Side-chain swaps in a minibinder against a Rieske domain-containing protein

The target was a Rieske domain-containing protein from Flavobacteriaceae.

Target sequence: MKIRKAYLLAILFVVFACSSDDGRNNNPFLVDLGFQIDLNTNLPQYGNLNFPGNSVIVPNVGLRGFVIYNLDNSQYFVYELSDPNHSPSGCSRMTVSGIEATCPCTDDQNKYNIITGQPIQGEGLYGLKAYRARRNGAIIRVTN

Starting binder sequence: MKRLIRRLKRIFRRVWRRLFRALREYFKQKGAGSPRGRRLSRIIHALGKRLRPVNRRIRAAEAA

The predicted pose of the binder on its target:
Amino acid sequence: MKIRKAYLLAILFVVFACSSDDGRNNNPFLVDLGFQIDLNTNLPQYGNLNFPGNSVIVPNVGLRGFVIYNLDNSQYFVYELSDPNHSPSGCSRMTVSGIEATCPCTDDQNKYNIITGQPIQGEGLYGLKAYRARRNGAIIRVTN
Amino acid sequence: MKRLIRRLKRIFRRVWRRLFRALREYFKQKGAGSPRGRRLSRIIHALGKRLRPVNRRIRAAEAA
Repeated sequence: MKIRKAYLLAILFVVFACSSDDGRNNNPFLVDLGFQIDLNTNLPQYGNLNFPGNSVIVPNVGLRGFVIYNLDNSQYFVYELSDPNHSPSGCSRMTVSGIEATCPCTDDQNKYNIITGQPIQGEGLYGLKAYRARRNGAIIRVTN
Repeated sequence: MKRLIRRLKRIFRRVWRRLFRALREYFKQKGAGSPRGRRLSRIIHALGKRLRPVNRRIRAAEAA
């Protein structure tokens, strides 16, 4: 009986710590918006999420949509398409070609690797804003 | 046609294994926080660029 009560108290601690531990520096350009969306990989627009090395763009979720990269049909890397080194503007929603996200703003040429989220071109200090993905069967749940 | 598909799949698996190994090492470095992590990120980028066109060729060959 005592172990069960200690277990319940530990669960409460973990919940509060998770909320507090997301204290990685606030990006000064991007607000932190909570969301949840389910991607059904049986649908044609998400079918590439069944083939490792491919990616899919999901518009109009998060700040300005996200890209989701399929590593191995189990692990996925998800990144916000708002340029993390740019104040939000008409040009600062990135486009994706292959495994590269590029900011179309003419005054920078920020470019990022969609696997690691790290800059590959430009002078910005921040990597891509990451979201969480979990697959269960045919459904991939993406959260922030 | 069948020989081409098998060869392309071998190339894909070889590149993918190297990508996965580099990713494992990258997370051991806690990402790009170290010089080795930044180098691994560049290697991962190069391997990822190689992987995608090979996958496209496999899919085109299988659809034909």

All structures and binding outcomes were computed, and none has experimental backing.

Checked in silico, the swap of binder phenylalanine 20 to lysine looked like a large upgrade in predicted binding over the starting sequence. In the first helix, Phe20 had rested against target Leu71. The lysine kept that contact and added a salt bridge to target Asp72, while binder Leu19 also came against Leu71. A hydrocarbon stem ending in a positive charge probably suited this pairing of nonpolar and acidic neighbors. This design became the parent sequence.

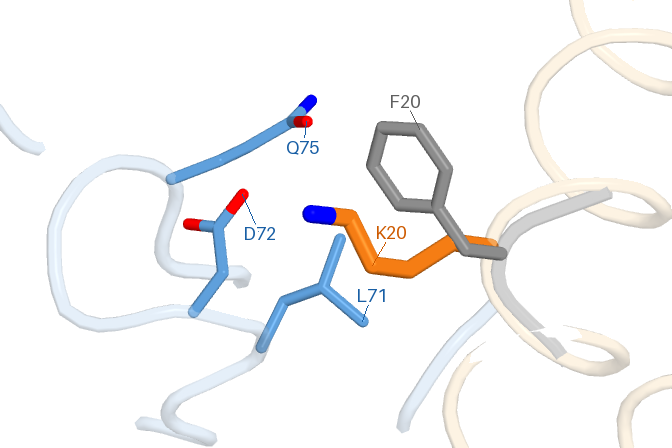
Binder phenylalanine 20 to lysine, with the old side chain in gray, the new one in orange, and target Leu71, Asp72 and Gln75 in blue. Here and below, any dashes link polar atoms that lie close in one sampled model; a bond that most other predictions lack is treated as absent in the text.

Compared with the parent sequence, the design swapping proline 53 to tyrosine was predicted to bind better. Neither residue made steady contact with the target from this position in the second helix. Proline disrupts helical hydrogen bonding, so its removal may have helped indirectly. Binder Arg59 gained a hydrogen bond to target Asn54, although target Glu100 lost its packing with binder His45 and its salt bridge with binder Lys49. The swap was carried forward.

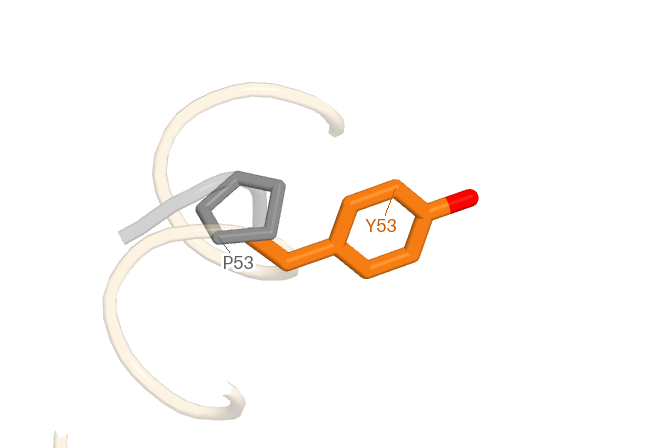
Binder proline 53 to tyrosine, with no target residue near enough to be drawn.

The binder was next altered by swapping lysine 30 to glycine and arginine 52 to histidine, and its modelled grip on the target tightened. Position 30, in the loop, had no steady target contact before or after, and His52 in the second helix lay against target Gly98 as the arginine had. Binder Ser41 lost its hydrogen bond to target Thr116. These contacts did not explain the gain, and neither swap could be credited alone. Both entered the parent sequence.

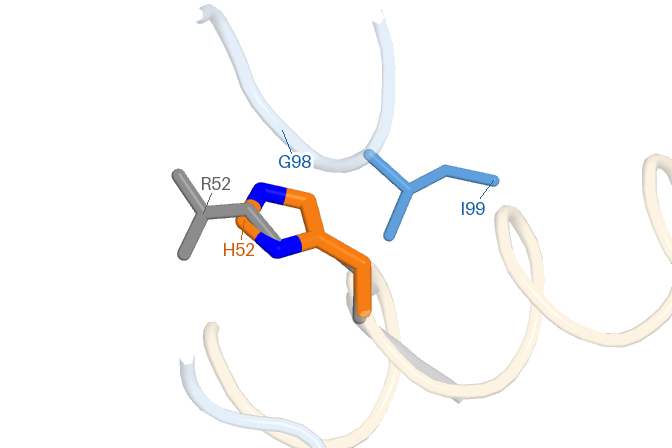
Binder arginine 52 to histidine, beside target Gly98 and Ile99.

For leucine 23 to tyrosine, predicted binding was about unchanged relative to the parent sequence. Leu23, in the first helix, had spanned a nonpolar patch formed by target Leu71, Phe77 and Ile115. The tyrosine retained only Phe77, which binder Phe27 no longer engaged. Gains elsewhere may have compensated: binder Ser41 recovered its bond to target Thr116, and binder His45 settled against target Ile99 and Glu100. The swap was not kept.

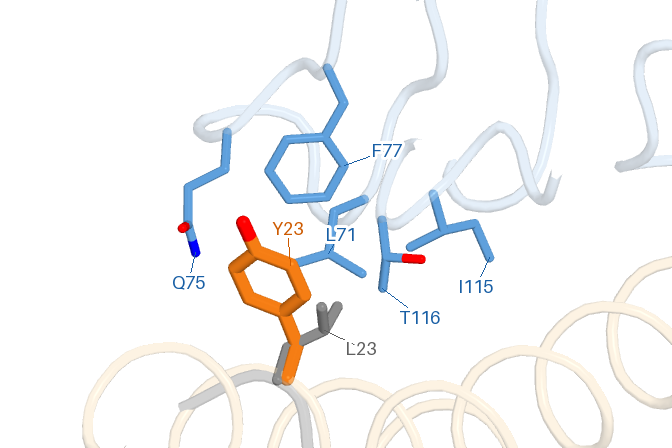
Binder leucine 23 to tyrosine, facing target Leu71, Phe77 and Ile115.

The predicted effect of swapping leucine 19 to tyrosine and leucine 51 to isoleucine was strongly detrimental. In the first helix, Tyr19 kept the leucine's contact with target Leu71, reached target Ile115 and hydrogen-bonded to target Tyr69. Position 51, in the second helix, only grazed the target in either form. Among other shifts, binder Trp16 lost its hydrogen bond to the target Leu71 backbone, and binder Lys20 and Leu23 parted from target Leu71 and Ile115, respectively. The larger ring may have displaced its neighbors, but its effect was not isolated. Both swaps were dropped.

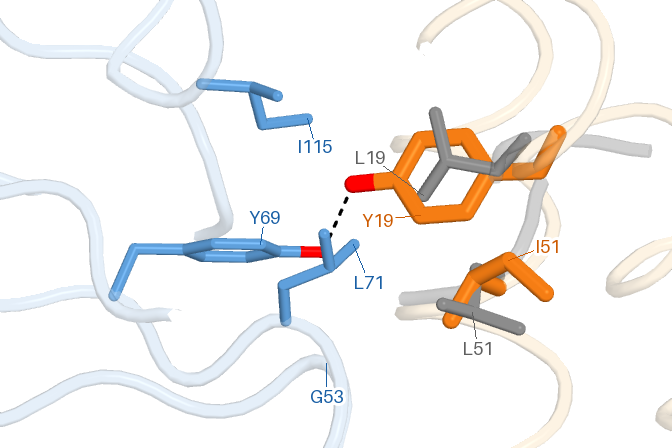
Binder leucine 19 to tyrosine and leucine 51 to isoleucine, with target Gly53, Tyr69, Leu71 and Ile115.

When modelled, leucine 23 to alanine looked like neither an upgrade nor a downgrade. The short side chain gave up target Phe77 and Ile115 and only brushed target Leu71, while binder Ser41 again bonded to target Thr116. Despite its broad contact, Leu23 thus appeared dispensable. The parent sequence was retained.

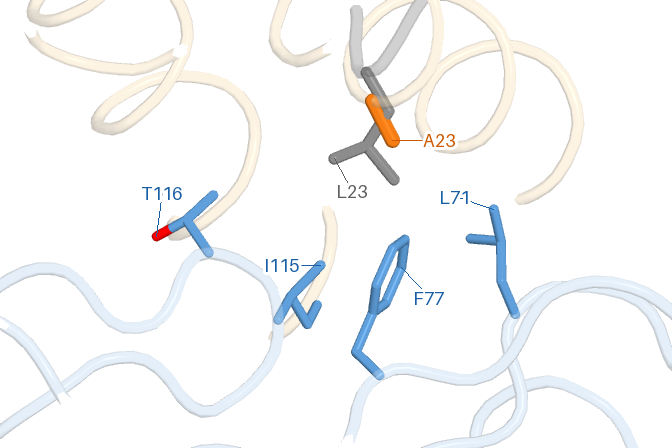
Binder leucine 23 to alanine, near target Leu71, Phe77, Ile115 and Thr116.

Against the parent sequence, the design swapping histidine 45 to phenylalanine and glycine 48 to valine was predicted to bind far worse. In the second helix, His45 had hydrogen-bonded to target Glu100 and touched target Asn113 and Ile120, while Gly48 had lain just within reach of target Ile99 and Ile115. The variant could not be placed reliably on the target, so its contacts were unknown. Phenylalanine cannot form that hydrogen bond, and valine adds branched bulk, so either might have contributed. Neither was kept.

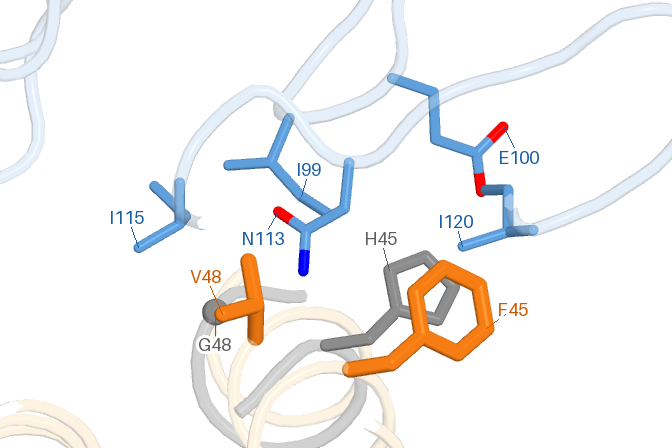
Binder histidine 45 to phenylalanine and glycine 48 to valine, with target Ile99, Glu100, Asn113, Ile115 and Ile120.

The binder was then altered by glycine 48 to methionine alone, which greatly loosened its predicted grip. The methionine pressed against target Tyr69, Ile99 and Ile115, but binder Ile44 lost target Ile115 and binder His45 lost target Asn113. Gains elsewhere, including a return of the salt bridge between binder Lys20 and target Asp72, did not offset the change. Glycine probably let the helix approach the target closely, which would also fit the result with valine. The swap was discarded.

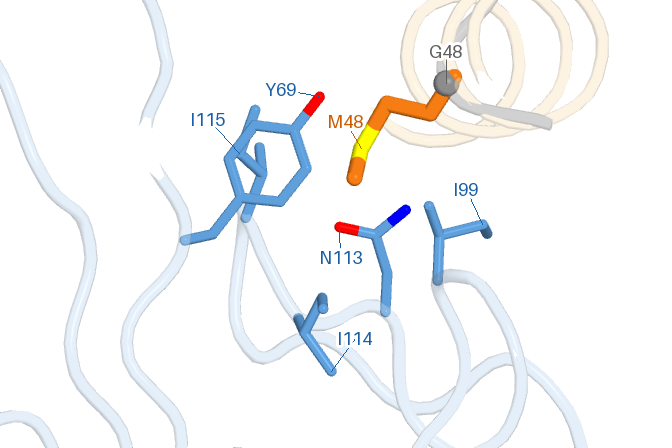
Binder glycine 48 to methionine, among target Tyr69, Ile99, Asn113 and Ile115.

With isoleucine 44 to valine and histidine 52 to phenylalanine, computed binding stayed about level with the parent sequence. Both second-helix positions kept their partners, Val44 meeting target Ile115 and Thr116, and Phe52 meeting target Gly98. A smaller branched residue and a different ring apparently covered the same surfaces adequately. The parent sequence stood.

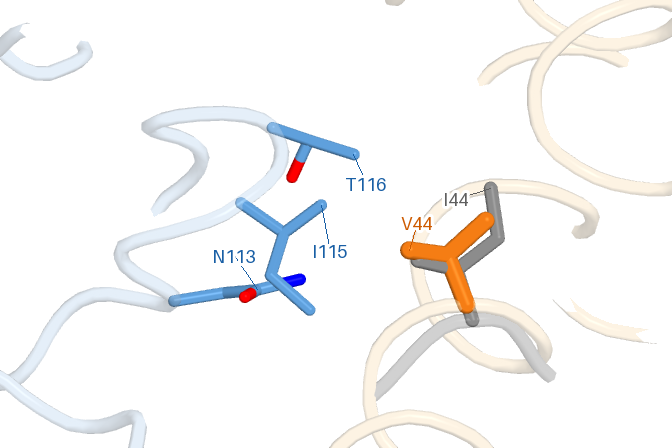
Binder isoleucine 44 to valine, next to target Asn113, Ile115 and Thr116.

The effect of serine 41 to arginine and histidine 45 to leucine on predicted binding was roughly neutral. Ser41, in the second helix, had scarcely reached the target, whereas Arg41 hydrogen-bonded to target Gln118. Leu45 stayed against target Asn113 and Ile120 but could not bond to target Glu100, which paired with binder Lys49 instead. Binder Ala32 and Ile44 lost target Gln118 and Ile115, respectively, so gains and losses may have cancelled. Neither swap was adopted.

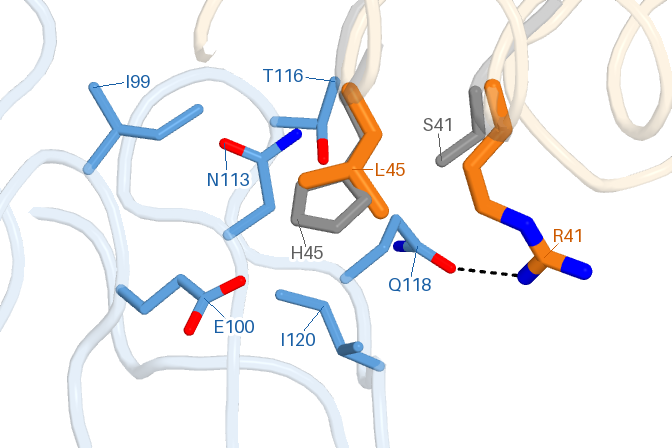
Binder serine 41 to arginine and histidine 45 to leucine, with target Glu100, Asn113, Gln118 and Ile120.

Checked in silico, leucine 19 to arginine with phenylalanine 27 to isoleucine looked like a large downgrade in predicted binding. These first-helix residues had covered target Leu71 and Phe77, respectively, and no dependable arrangement of the new complex emerged. Placing a charge against nonpolar Leu71 was a plausible cause, although the loss of the ring at position 27 could also have mattered. Both swaps were set aside.

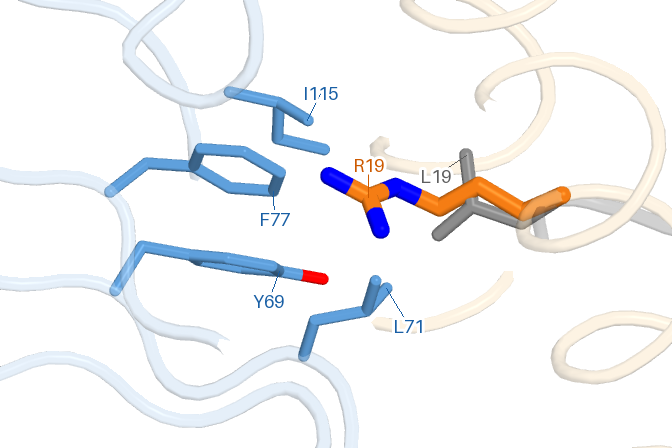
Binder leucine 19 to arginine, laid onto the parent sequence's pose, with target Tyr69, Leu71, Phe77 and Ile115.

Relative to the parent sequence, alanine 32 to aspartate was predicted to be about equivalent. This loop residue leaned on target Gln118 in both forms, and the added charge found no new partner. The alanine was retained.

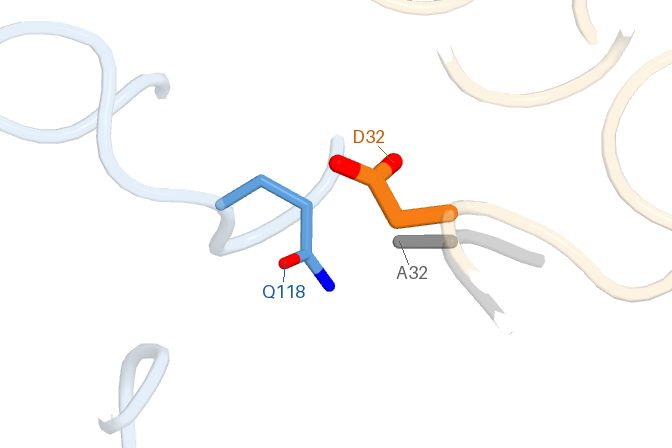
Binder alanine 32 to aspartate, beside target Gln118.

Swapping alanine 32 to arginine and arginine 59 to alanine left the binder's modelled grip much as it was. Arg32 added a hydrogen bond to its contact with target Gln118, while Ala59, in the second helix, gave up the bond to target Asn54. Either the changes balanced or neither bond mattered much. The swaps were not carried forward.

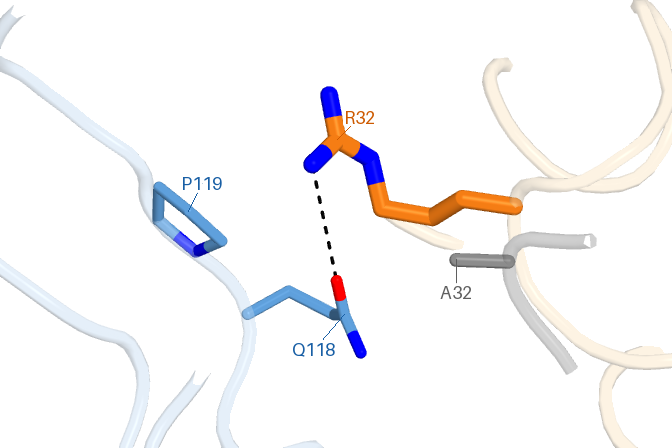
Binder alanine 32 to arginine, with target Gln118 and Pro119.

For histidine 52 to asparagine, the binding prediction was essentially unchanged from the parent sequence. The histidine had rested on target Gly98, whereas the asparagine only skimmed target Gly98 and Ile99, suggesting that close packing here contributed little. The histidine stayed.

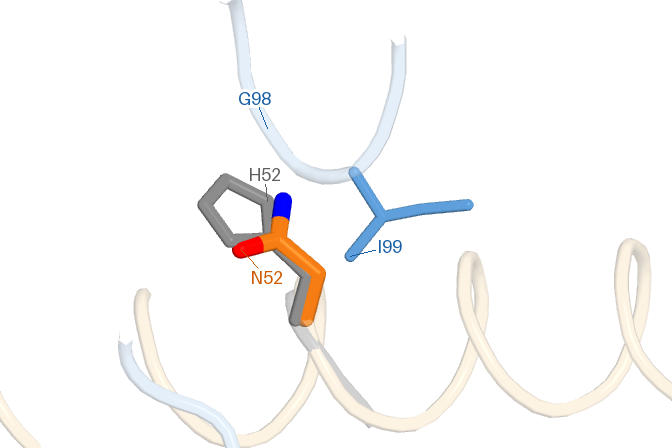
Binder histidine 52 to asparagine, near target Gly98 and Ile99.

The computed effect of leucine 23 to valine and histidine 45 to tyrosine on binding was about neutral. Val23 kept target Leu71 and Phe77 but lost Ile115. Tyr45 preserved the histidine's contacts, including the hydrogen bond to target Glu100, and also reached target Ile99. Tolerance of this large ring suggested that Val48 had been the likelier problem when paired with Phe45, although tyrosine, unlike phenylalanine, can donate a hydrogen bond. The parent sequence was kept.

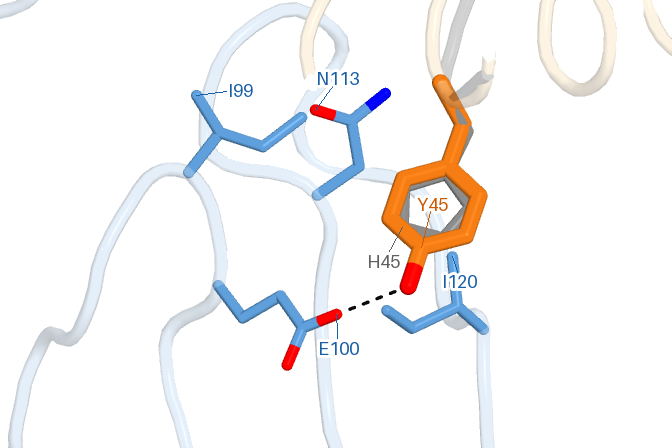
Binder histidine 45 to tyrosine, with target Ile99, Glu100, Asn113 and Ile120.

When modelled, phenylalanine 27 to methionine appeared to make little difference to binding. The flexible, nonpolar methionine met target Phe77 as the ring had, so aromaticity seemed unnecessary there. The swap was not adopted.

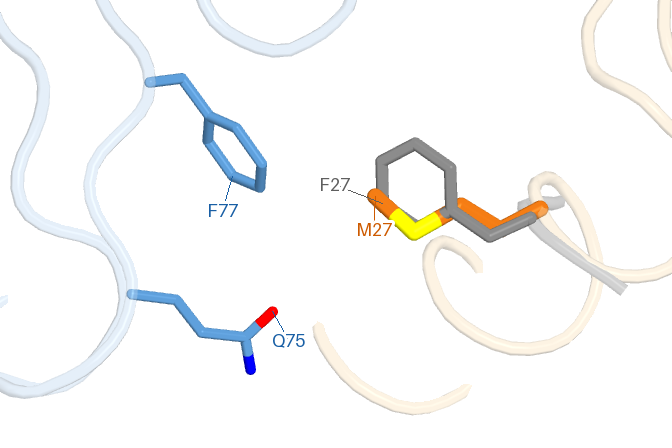
Binder phenylalanine 27 to methionine, beside target Gln75 and Phe77.

The best design overall carried phenylalanine 20 to lysine, lysine 30 to glycine, arginine 52 to histidine and proline 53 to tyrosine. It was predicted to bind far better than the starting sequence, with a confidently modelled interface.

Final binder sequence: MKRLIRRLKRIFRRVWRRLKRALREYFKQGGAGSPRGRRLSRIIHALGKRLHYVNRRIRAAEAA

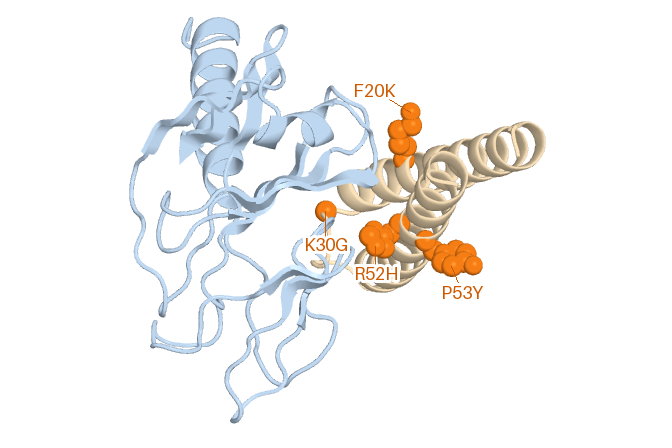
The final complex, with the target in pale blue, the binder in pale orange and the side chains that differ from the start as orange spheres.

The predictions favored a binder that engaged this target with both helices. In the first, Trp16, Leu19, Lys20 and Leu23 surrounded target Leu71, Phe12 met target Pro52, Phe27 covered target Phe77, and Tyr26 bonded to target Gln118. In the second, Ile44 lay against target Ile115 and Thr116, Lys49 against target Ile99, and hydrogen bonds joined His45 to target Glu100 and both Asn55 and Arg59 to target Asn54.

The clearest predicted preferences were for lysine over phenylalanine at binder position 20, although its salt bridge was absent from the final model, for glycine at 48, and for tyrosine over proline at 53. Leucine was the safest choice at 19, since both designs with a bulkier or charged residue there fared far worse, albeit each with a second swap. Nonpolar side chains served at 27 (phenylalanine or methionine) and 44 (isoleucine or valine), while 23, 32 and 52 tolerated varied residues, and 45 accepted leucine or tyrosine in paired swaps. Above all, the predictions argued against bulk at 48, even when it added contacts.